The target is bacterial 6-carboxy-5,6,7,8-tetrahydropterin synthase.

Target sequence: MKVVKSFSFDIAHMLDCHDGKCKNLHGHTYRLEVEISGELIQDGPKEGMIMDFSDLKQAVKQWIVDPMDHAFLYNTKSEREVALAEMLEGWDLKTYALDCRTTAEAVSYHIYHVLREQGNLPVTRIRLWETPTSYSEYEGE

Starting minibinder: SGDDEDEFDIILIIAKIMMGAKTFEEFKELLQEQMDENDDEDDFTEEMIEEMLEAFARLMEEG

Computed backbone of the complex, before any changes:
Amino acid sequence: MKVVKSFSFDIAHMLDCHDGKCKNLHGHTYRLEVEISGELIQDGPKEGMIMDFSDLKQAVKQWIVDPMDHAFLYNTKSEREVALAEMLEGWDLKTYALDCRTTAEAVSYHIYHVLREQGNLPVTRIRLWETPTSYSEYEGE
Amino acid sequence: SGDDEDEFDIILIIAKIMMGAKTFEEFKELLQEQMDENDDEDDFTEEMIEEMLEAFARLMEEG
Repeated sequence: MKVVKSFSFDIAHMLDCHDGKCKNLHGHTYRLEVEISGELIQDGPKEGMIMDFSDLKQAVKQWIVDPMDHAFLYNTKSEREVALAEMLEGWDLKTYALDCRTTAEAVSYHIYHVLREQGNLPVTRIRLWETPTSYSEYEGE
Repeated sequence: SGDDEDEFDIILIIAKIMMGAKTFEEFKELLQEQMDENDDEDDFTEEMIEEMLEAFARLMEEG
């Protein structure tokens, strides 16, 4: 049995030199779809559910949405992005580090693994919408 | 919250100045434009401006 919960949050990030031009910081509103699977609960007040949606919501907010929302997402392997992030952090502004370029694909991969490994959620699929018509999707390996 | 929105706006402004300028002249112009838009609030302290200048100089050397 599978269910999907949607979330929304805003990030800022930069992607260096992808077409030969100096890259600008970009703000994005992400729409996140988290798919979980599992057996239905057999008895009690949650009978017929995989898990309580309030518990699912709280876990995704704790591990992904609240840490990433309104943050500068950056690549720890980029000297330019690290320099900006360190300056922002020195001013108590919000950042979120990844160990790769902050592409939607890499962010989807990261969200999947954090929710499974830290959030202990039975996540089967992450879909991350950058625009109303484009998304990246990760289902694990 | 409104505090999160204000901080996010500051992040975008800093990045606009730091990454949008290609010369020190452009950097000073963008910074001055931002400071002129904020009549009653200091977005940037003198220490923050110095840190921005140092970071910008490093980025220019890498360019």

Every structure and binding outcome here is a computational prediction, and none comes from an assay.

## Step 1: E62M

Relative to the starting design, E62M is predicted to favor complex formation. The start cannot be placed reliably on the target, so there are no old contacts to compare. The binder's new Met62, at the end of helix 3, rests against target Glu79. Removing a negative charge beside that glutamate plausibly relieves repulsion. This variant becomes the parent, the best design so far, on which the next swap is made.

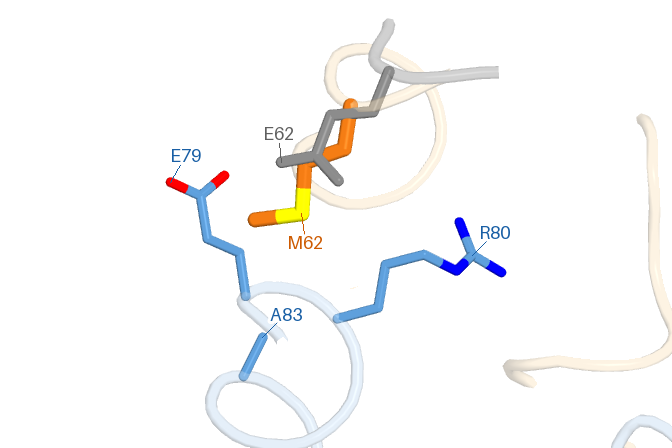
E62M beside target Glu79, Arg80 and Ala83, with the old side chain gray, the new one orange and target residues blue. Here and below, any dashes link polar atoms that lie close in one sampled model; the text counts only contacts that most of the models share.

## Step 2: I14E

With I14E in place, predicted binding falls sharply. In the parent, Ile14 on helix 1 lies against target Leu88 and Trp91, whereas the variant has no dependable docking position. These nonpolar side chains probably cannot compensate a carboxylate for the water it would have to shed. The parent keeps Ile14.

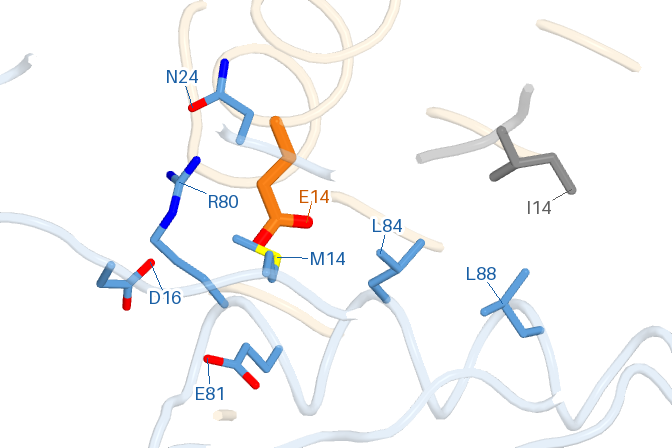
I14E laid onto the parent's pose, with target residues including Met14, Leu84 and Leu88.

## Step 3: M18L

M18L is predicted to give tighter binding than the parent. Both side chains at this helix 1 position touch target Met87. The gains appear elsewhere, as binder Ile14 also reaches that methionine and binder Arg58 meets target Ala83. Leucine is hydrophobic like methionine but less flexible, and it may seat the binder better against this target helix. The swap is carried forward.

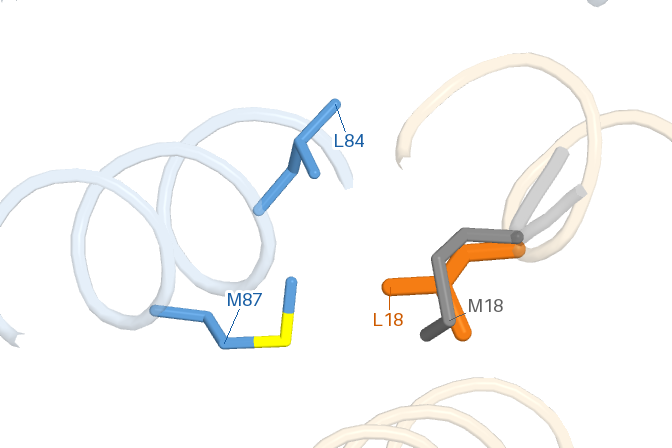
M18L with target Leu84 and Met87.

## Step 4: I14V

In the presence of I14V, modelled binding appears enhanced. Binder Ile14 touches target Met87, Leu88 and Trp91, while the shorter valine keeps only the tryptophan. However, binder Ile10 now meets target Leu93, and the backbone of binder Gly63 hydrogen-bonds to target Arg80. A smaller side chain that stays nonpolar, unlike the glutamate tried here, may let the rest of the binder settle closer. Val14 joins the parent.

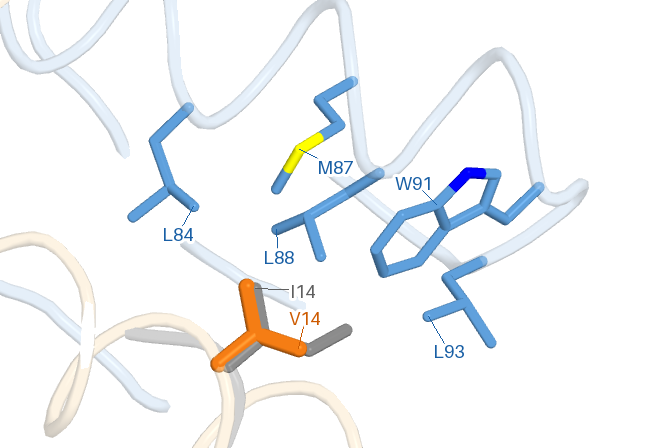
I14V with target Leu84, Met87, Leu88, Trp91 and Leu93.

## Step 5: E7N+G63Q

For E7N+G63Q, the affinity prediction points up. On binder helix 1, Asn7 leans on target Leu93 just as the glutamate does. At the binder's tail, Gln63 loses the backbone hydrogen bond to target Arg80 and finds no lasting partner. A neutral amide may suit the target leucine better than a charge does, but the swaps arrive together, so neither can take the credit. Both are kept.

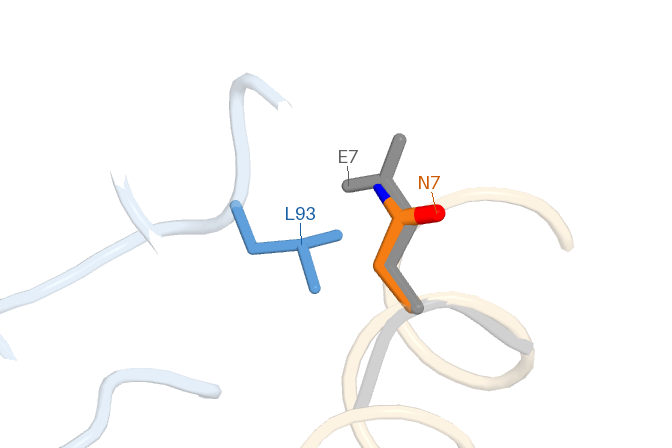
E7N beside target Leu93.

## Step 6: D4R

If you make D4R in this binder, predicted binding stays about the same. Arg4, early in helix 1, retains the aspartate's contact with target His70 and adds a salt bridge to target Asp69. Binder Glu5 and Ile10 pick up target His70 and Trp91, respectively, while binder Leu12 leaves target Leu25. Salt bridges often yield little once desolvation and lost flexibility are paid for, which may apply here. The parent is unchanged.

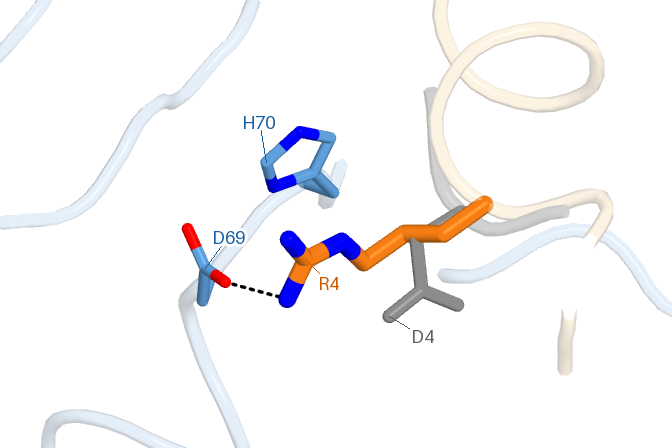
D4R with target Asp69 and His70.

## Step 7: M19A

Compared with the parent, M19A seems to disfavor complex formation in the prediction. Met19 on binder helix 1 reaches target Met14, Arg80 and Leu84. Alanine only grazes target Met14, Lys23, Leu25 and Arg80. Its methyl group is probably too short to fill the space that methionine occupies, and the parent keeps Met19.

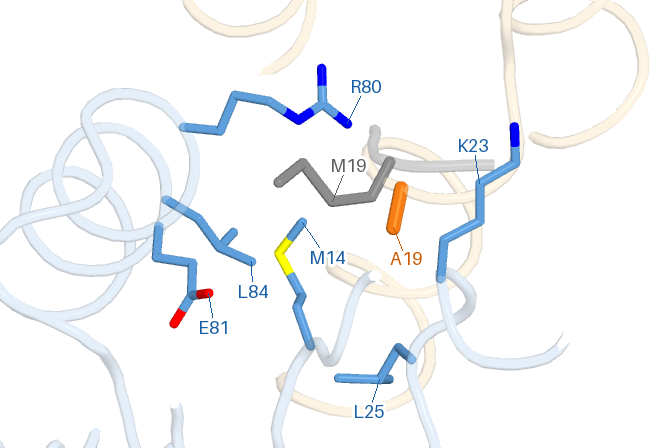
M19A with target residues including Met14, Leu25, Arg80 and Leu84.

## Step 8: A15V+E41G+A55L

With A15V+E41G+A55L in place, computed binding rises. On binder helix 1, Ala15 touches target Leu25, whereas Val15 meets target His26 and Phe72. On helix 3, Ala55 only brushes target Met87, whereas Leu55 fits against target Ala83, Leu84 and Met87. Binder loop position 41 makes no persistent contact in either form.

The neighbors adjust too. Binder Ile10 gains target Trp91, and binder Leu18 shifts from target Met87 to Leu84. Binder Leu12 and Met19 lose target Leu25 and Arg80, respectively. Better filling of nonpolar space is a plausible explanation, though no swap is tested alone. All three pass into the parent.

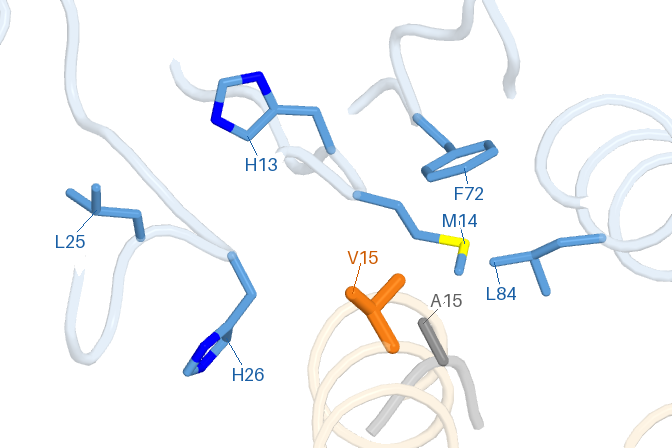
A15V with target residues including Leu25, His26 and Phe72.

## Step 9: I11K+L12M+L55F

I11K+L12M+L55F is expected to bind far more loosely than the parent. Beforehand, binder Ile11 on helix 1 nestles against target Phe72, Leu88 and Leu93, and binder Leu55 covers target Ala83, Leu84 and Met87. Binder Leu12 merely skims target Ala12, His26 and Gly27. Afterward, no reliable complex emerges. Lysine may bring charge into a greasy patch, and phenylalanine may be too bulky for the leucine's place, but the effects cannot be separated. None of the swaps is kept.

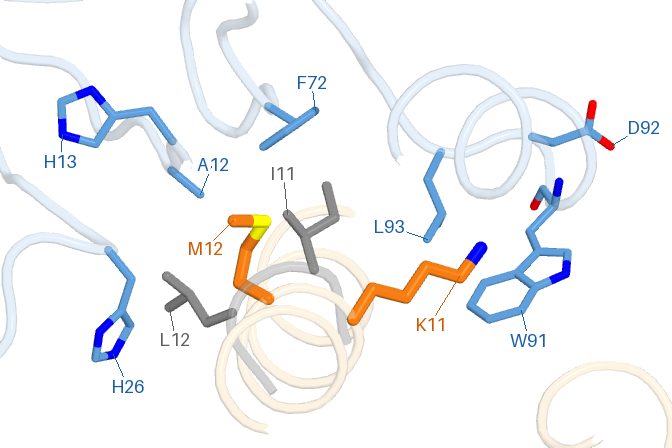
I11K+L12M laid onto the parent's pose, with target residues including Ala12, His26, Phe72 and Leu93.

## Step 10: D4R

When D4R is made in the current parent, predicted binding appears essentially unaffected. As in step 6, binder Arg4 preserves the contact with target His70 and pairs with target Asp69. The salt bridge thus brings no clear benefit in either background, and the parent retains Asp4.

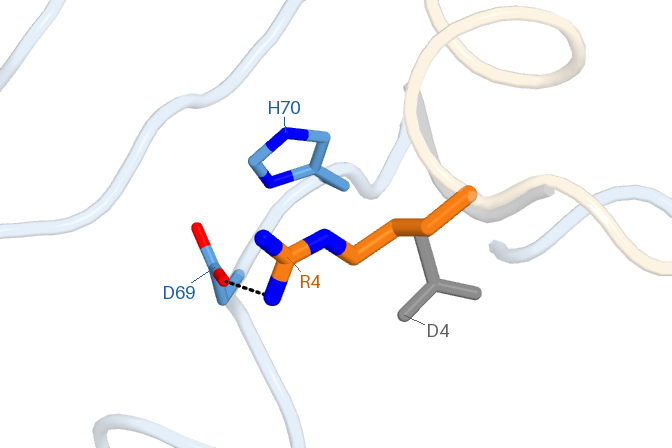
D4R beside target Asp69 and His70.

## Step 11: N7K+M52F+L55A

For N7K+M52F+L55A, the affinity prediction points steeply down. In the parent, Asn7 touches target Leu93, Met52 on helix 3 lies against target Met87 and Trp91, and Leu55 spans target Ala83, Leu84 and Met87. The variant cannot be docked with confidence. Alanine probably gives up packing, a rigid ring may not fit where methionine bends, and lysine puts a charge beside a leucine. Earlier parents dock with Ala55, so that reversal may not explain the whole loss. The parent stands.

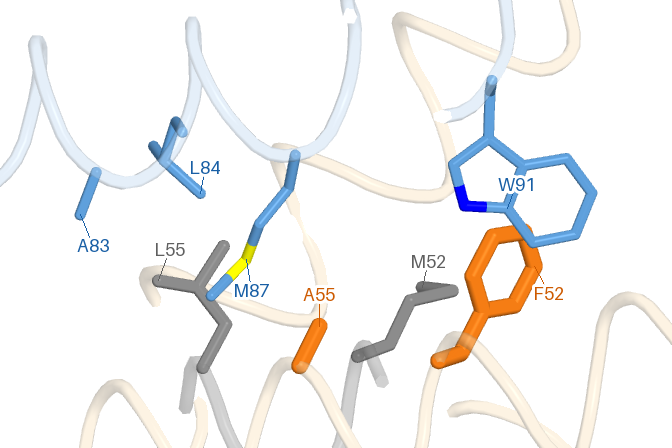
M52F+L55A with target Ala83, Leu84, Met87 and Trp91.

## Step 12: D3K+L12K+D43V

If you make D3K+L12K+D43V, computed binding more or less stays put. Binder positions 3, in helix 1, and 43, in a loop, have no stable target partner before or after. Binder Leu12 is already marginal, and lysine there just grazes target Ala12. These sites probably remain exposed enough to water to tolerate changes in charge. The swaps are not adopted.

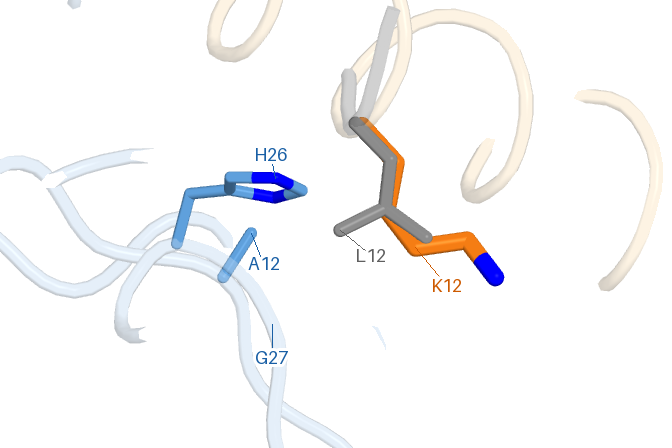
L12K with target Ala12, His26 and Gly27.

## Step 13: L18G

Relative to the parent, L18G is predicted to strongly disfavor complex formation. Binder Leu18 presses against target Leu84, and with glycine the binder has no trustworthy placement. Glycine removes the nonpolar side chain that both leucine and methionine supply, and it also tends to destabilize helices. Either effect could contribute. The parent keeps Leu18.

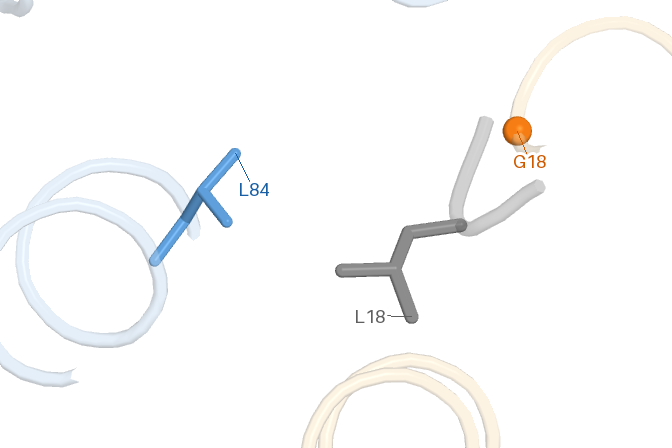
L18G beside target Leu84.

## Step 14: I13K

With I13K in place, modelled binding stays roughly level. Neither isoleucine nor lysine at this helix 1 position holds a contact with the target. Successive residues point in different directions around a helix, which may explain why binder position 13 accepts lysine while position 14 fares so poorly with glutamate. The swap is left behind.

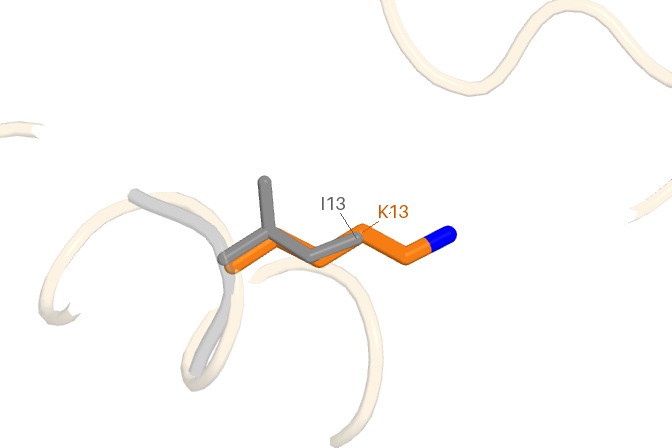
I13K, with no target residue close enough to be drawn.

## Step 15: L12K+L59M

In predicted affinity, L12K+L59M is probably indistinguishable from the parent. Binder Lys12 again only brushes target Ala12. On binder helix 3, Met59 keeps the leucine's contact with target Arg80 and extends to target Met14. That longer reach brings no evident gain in this pairing, and neither swap is retained.

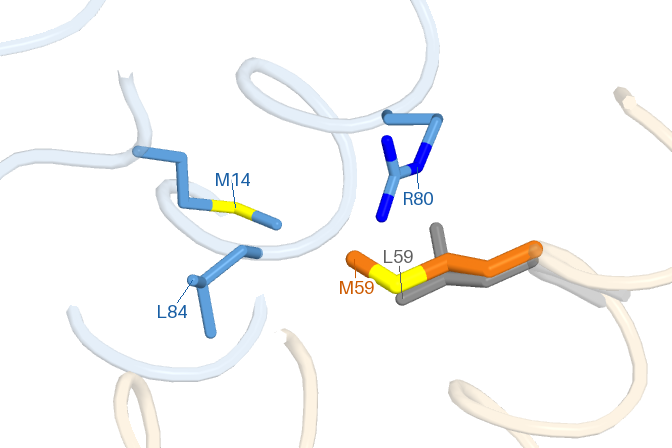
L59M with target Met14, Arg80 and Leu84.

## Step 16: K16Y+L59M

In the presence of K16Y+L59M, computed binding appears little changed. Lys16 on binder helix 1 lies along target His26, which tyrosine scarcely touches. Binder Met59 again adds target Met14 to its contact with target Arg80. Both swaps may be nearly neutral, or a small loss may cancel a small gain. The parent stays as it is.

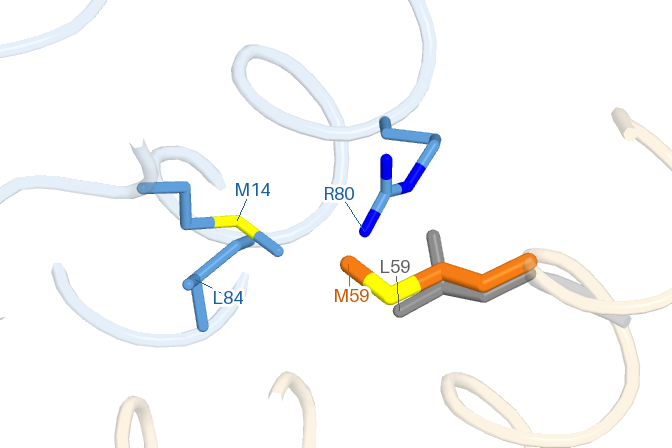
L59M beside target Met14, Arg80 and Leu84.

## Step 17: D4G+F8Y+L59V

For D4G+F8Y+L59V, the affinity prediction points down. Binder Gly4 keeps only a faint version of the aspartate's contact with target His70. On the same helix, Tyr8 preserves the phenylalanine's contacts with target Asp10, Ile11, Ala12 and His70, and adds a hydrogen bond to the backbone of target Ile11. Binder Val59 still touches target Arg80.

The contacts do not clearly explain the loss. Glycine and valine favor helices less than the residues they replace, and burying a hydroxyl has a cost, so any of the swaps could contribute. None is kept.

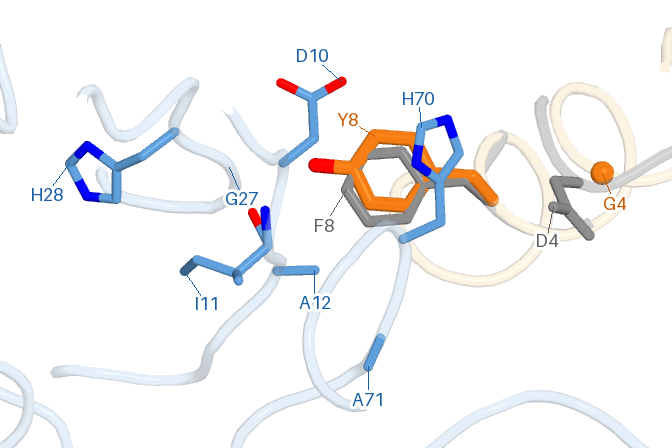
D4G+F8Y with target residues including Asp10, Ile11, Ala12 and His70.

## The resulting design

The best design is the parent from step 8, which carries E7N+I14V+A15V+M18L+E41G+A55L+E62M+G63Q. It is predicted to bind far better than the start, with a confidently modelled interface.

Final sequence: SGDDEDNFDIILIVVKILMGAKTFEEFKELLQEQMDENDDGDDFTEEMIEEMLELFARLMEMQ

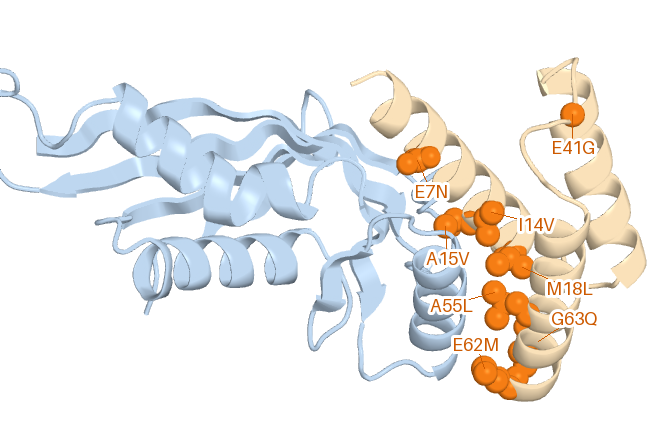
The whole final complex, with the target pale blue, the binder pale orange and side chains that differ from the start as orange spheres.

## What this target wants

The predictions favor a mostly nonpolar face built from binder helices 1 and 3. On helix 1, Ile10, Ile11, Val14 and Leu18 cover the patch formed by target Phe72, Leu84, Leu88, Trp91 and Leu93. Size matters here, with valine preferred to isoleucine at binder position 14 and leucine to methionine at 18. Binder Val15 and the long Met19 extend the face toward target Met14 and His26, while the ring of binder Phe8 lies by target Ala12 and His70.

On binder helix 3, Met48, Met52 and Leu55 supply nonpolar side chains around target Met87 and Trp91, and binder Glu51 hydrogen-bonds to that tryptophan. Binder Leu59 and Met62 meet target Arg80, with methionine favored over glutamate next to target Glu79. Apart from position 62, these helix 3 roles rest on modelled contacts or combined swaps.

The predictions argue against glutamate at binder position 14 and against stripping the side chain from 18 or 19. Less directly, they caution against charge at 11 and aromatic bulk at 52 or 55. Binder positions 3, 12, 13 and 43 tolerate the swaps tried, and a salt bridge from position 4 adds no clear predicted affinity. What the predictions favor most is a close fit of nonpolar side chains along the central patch.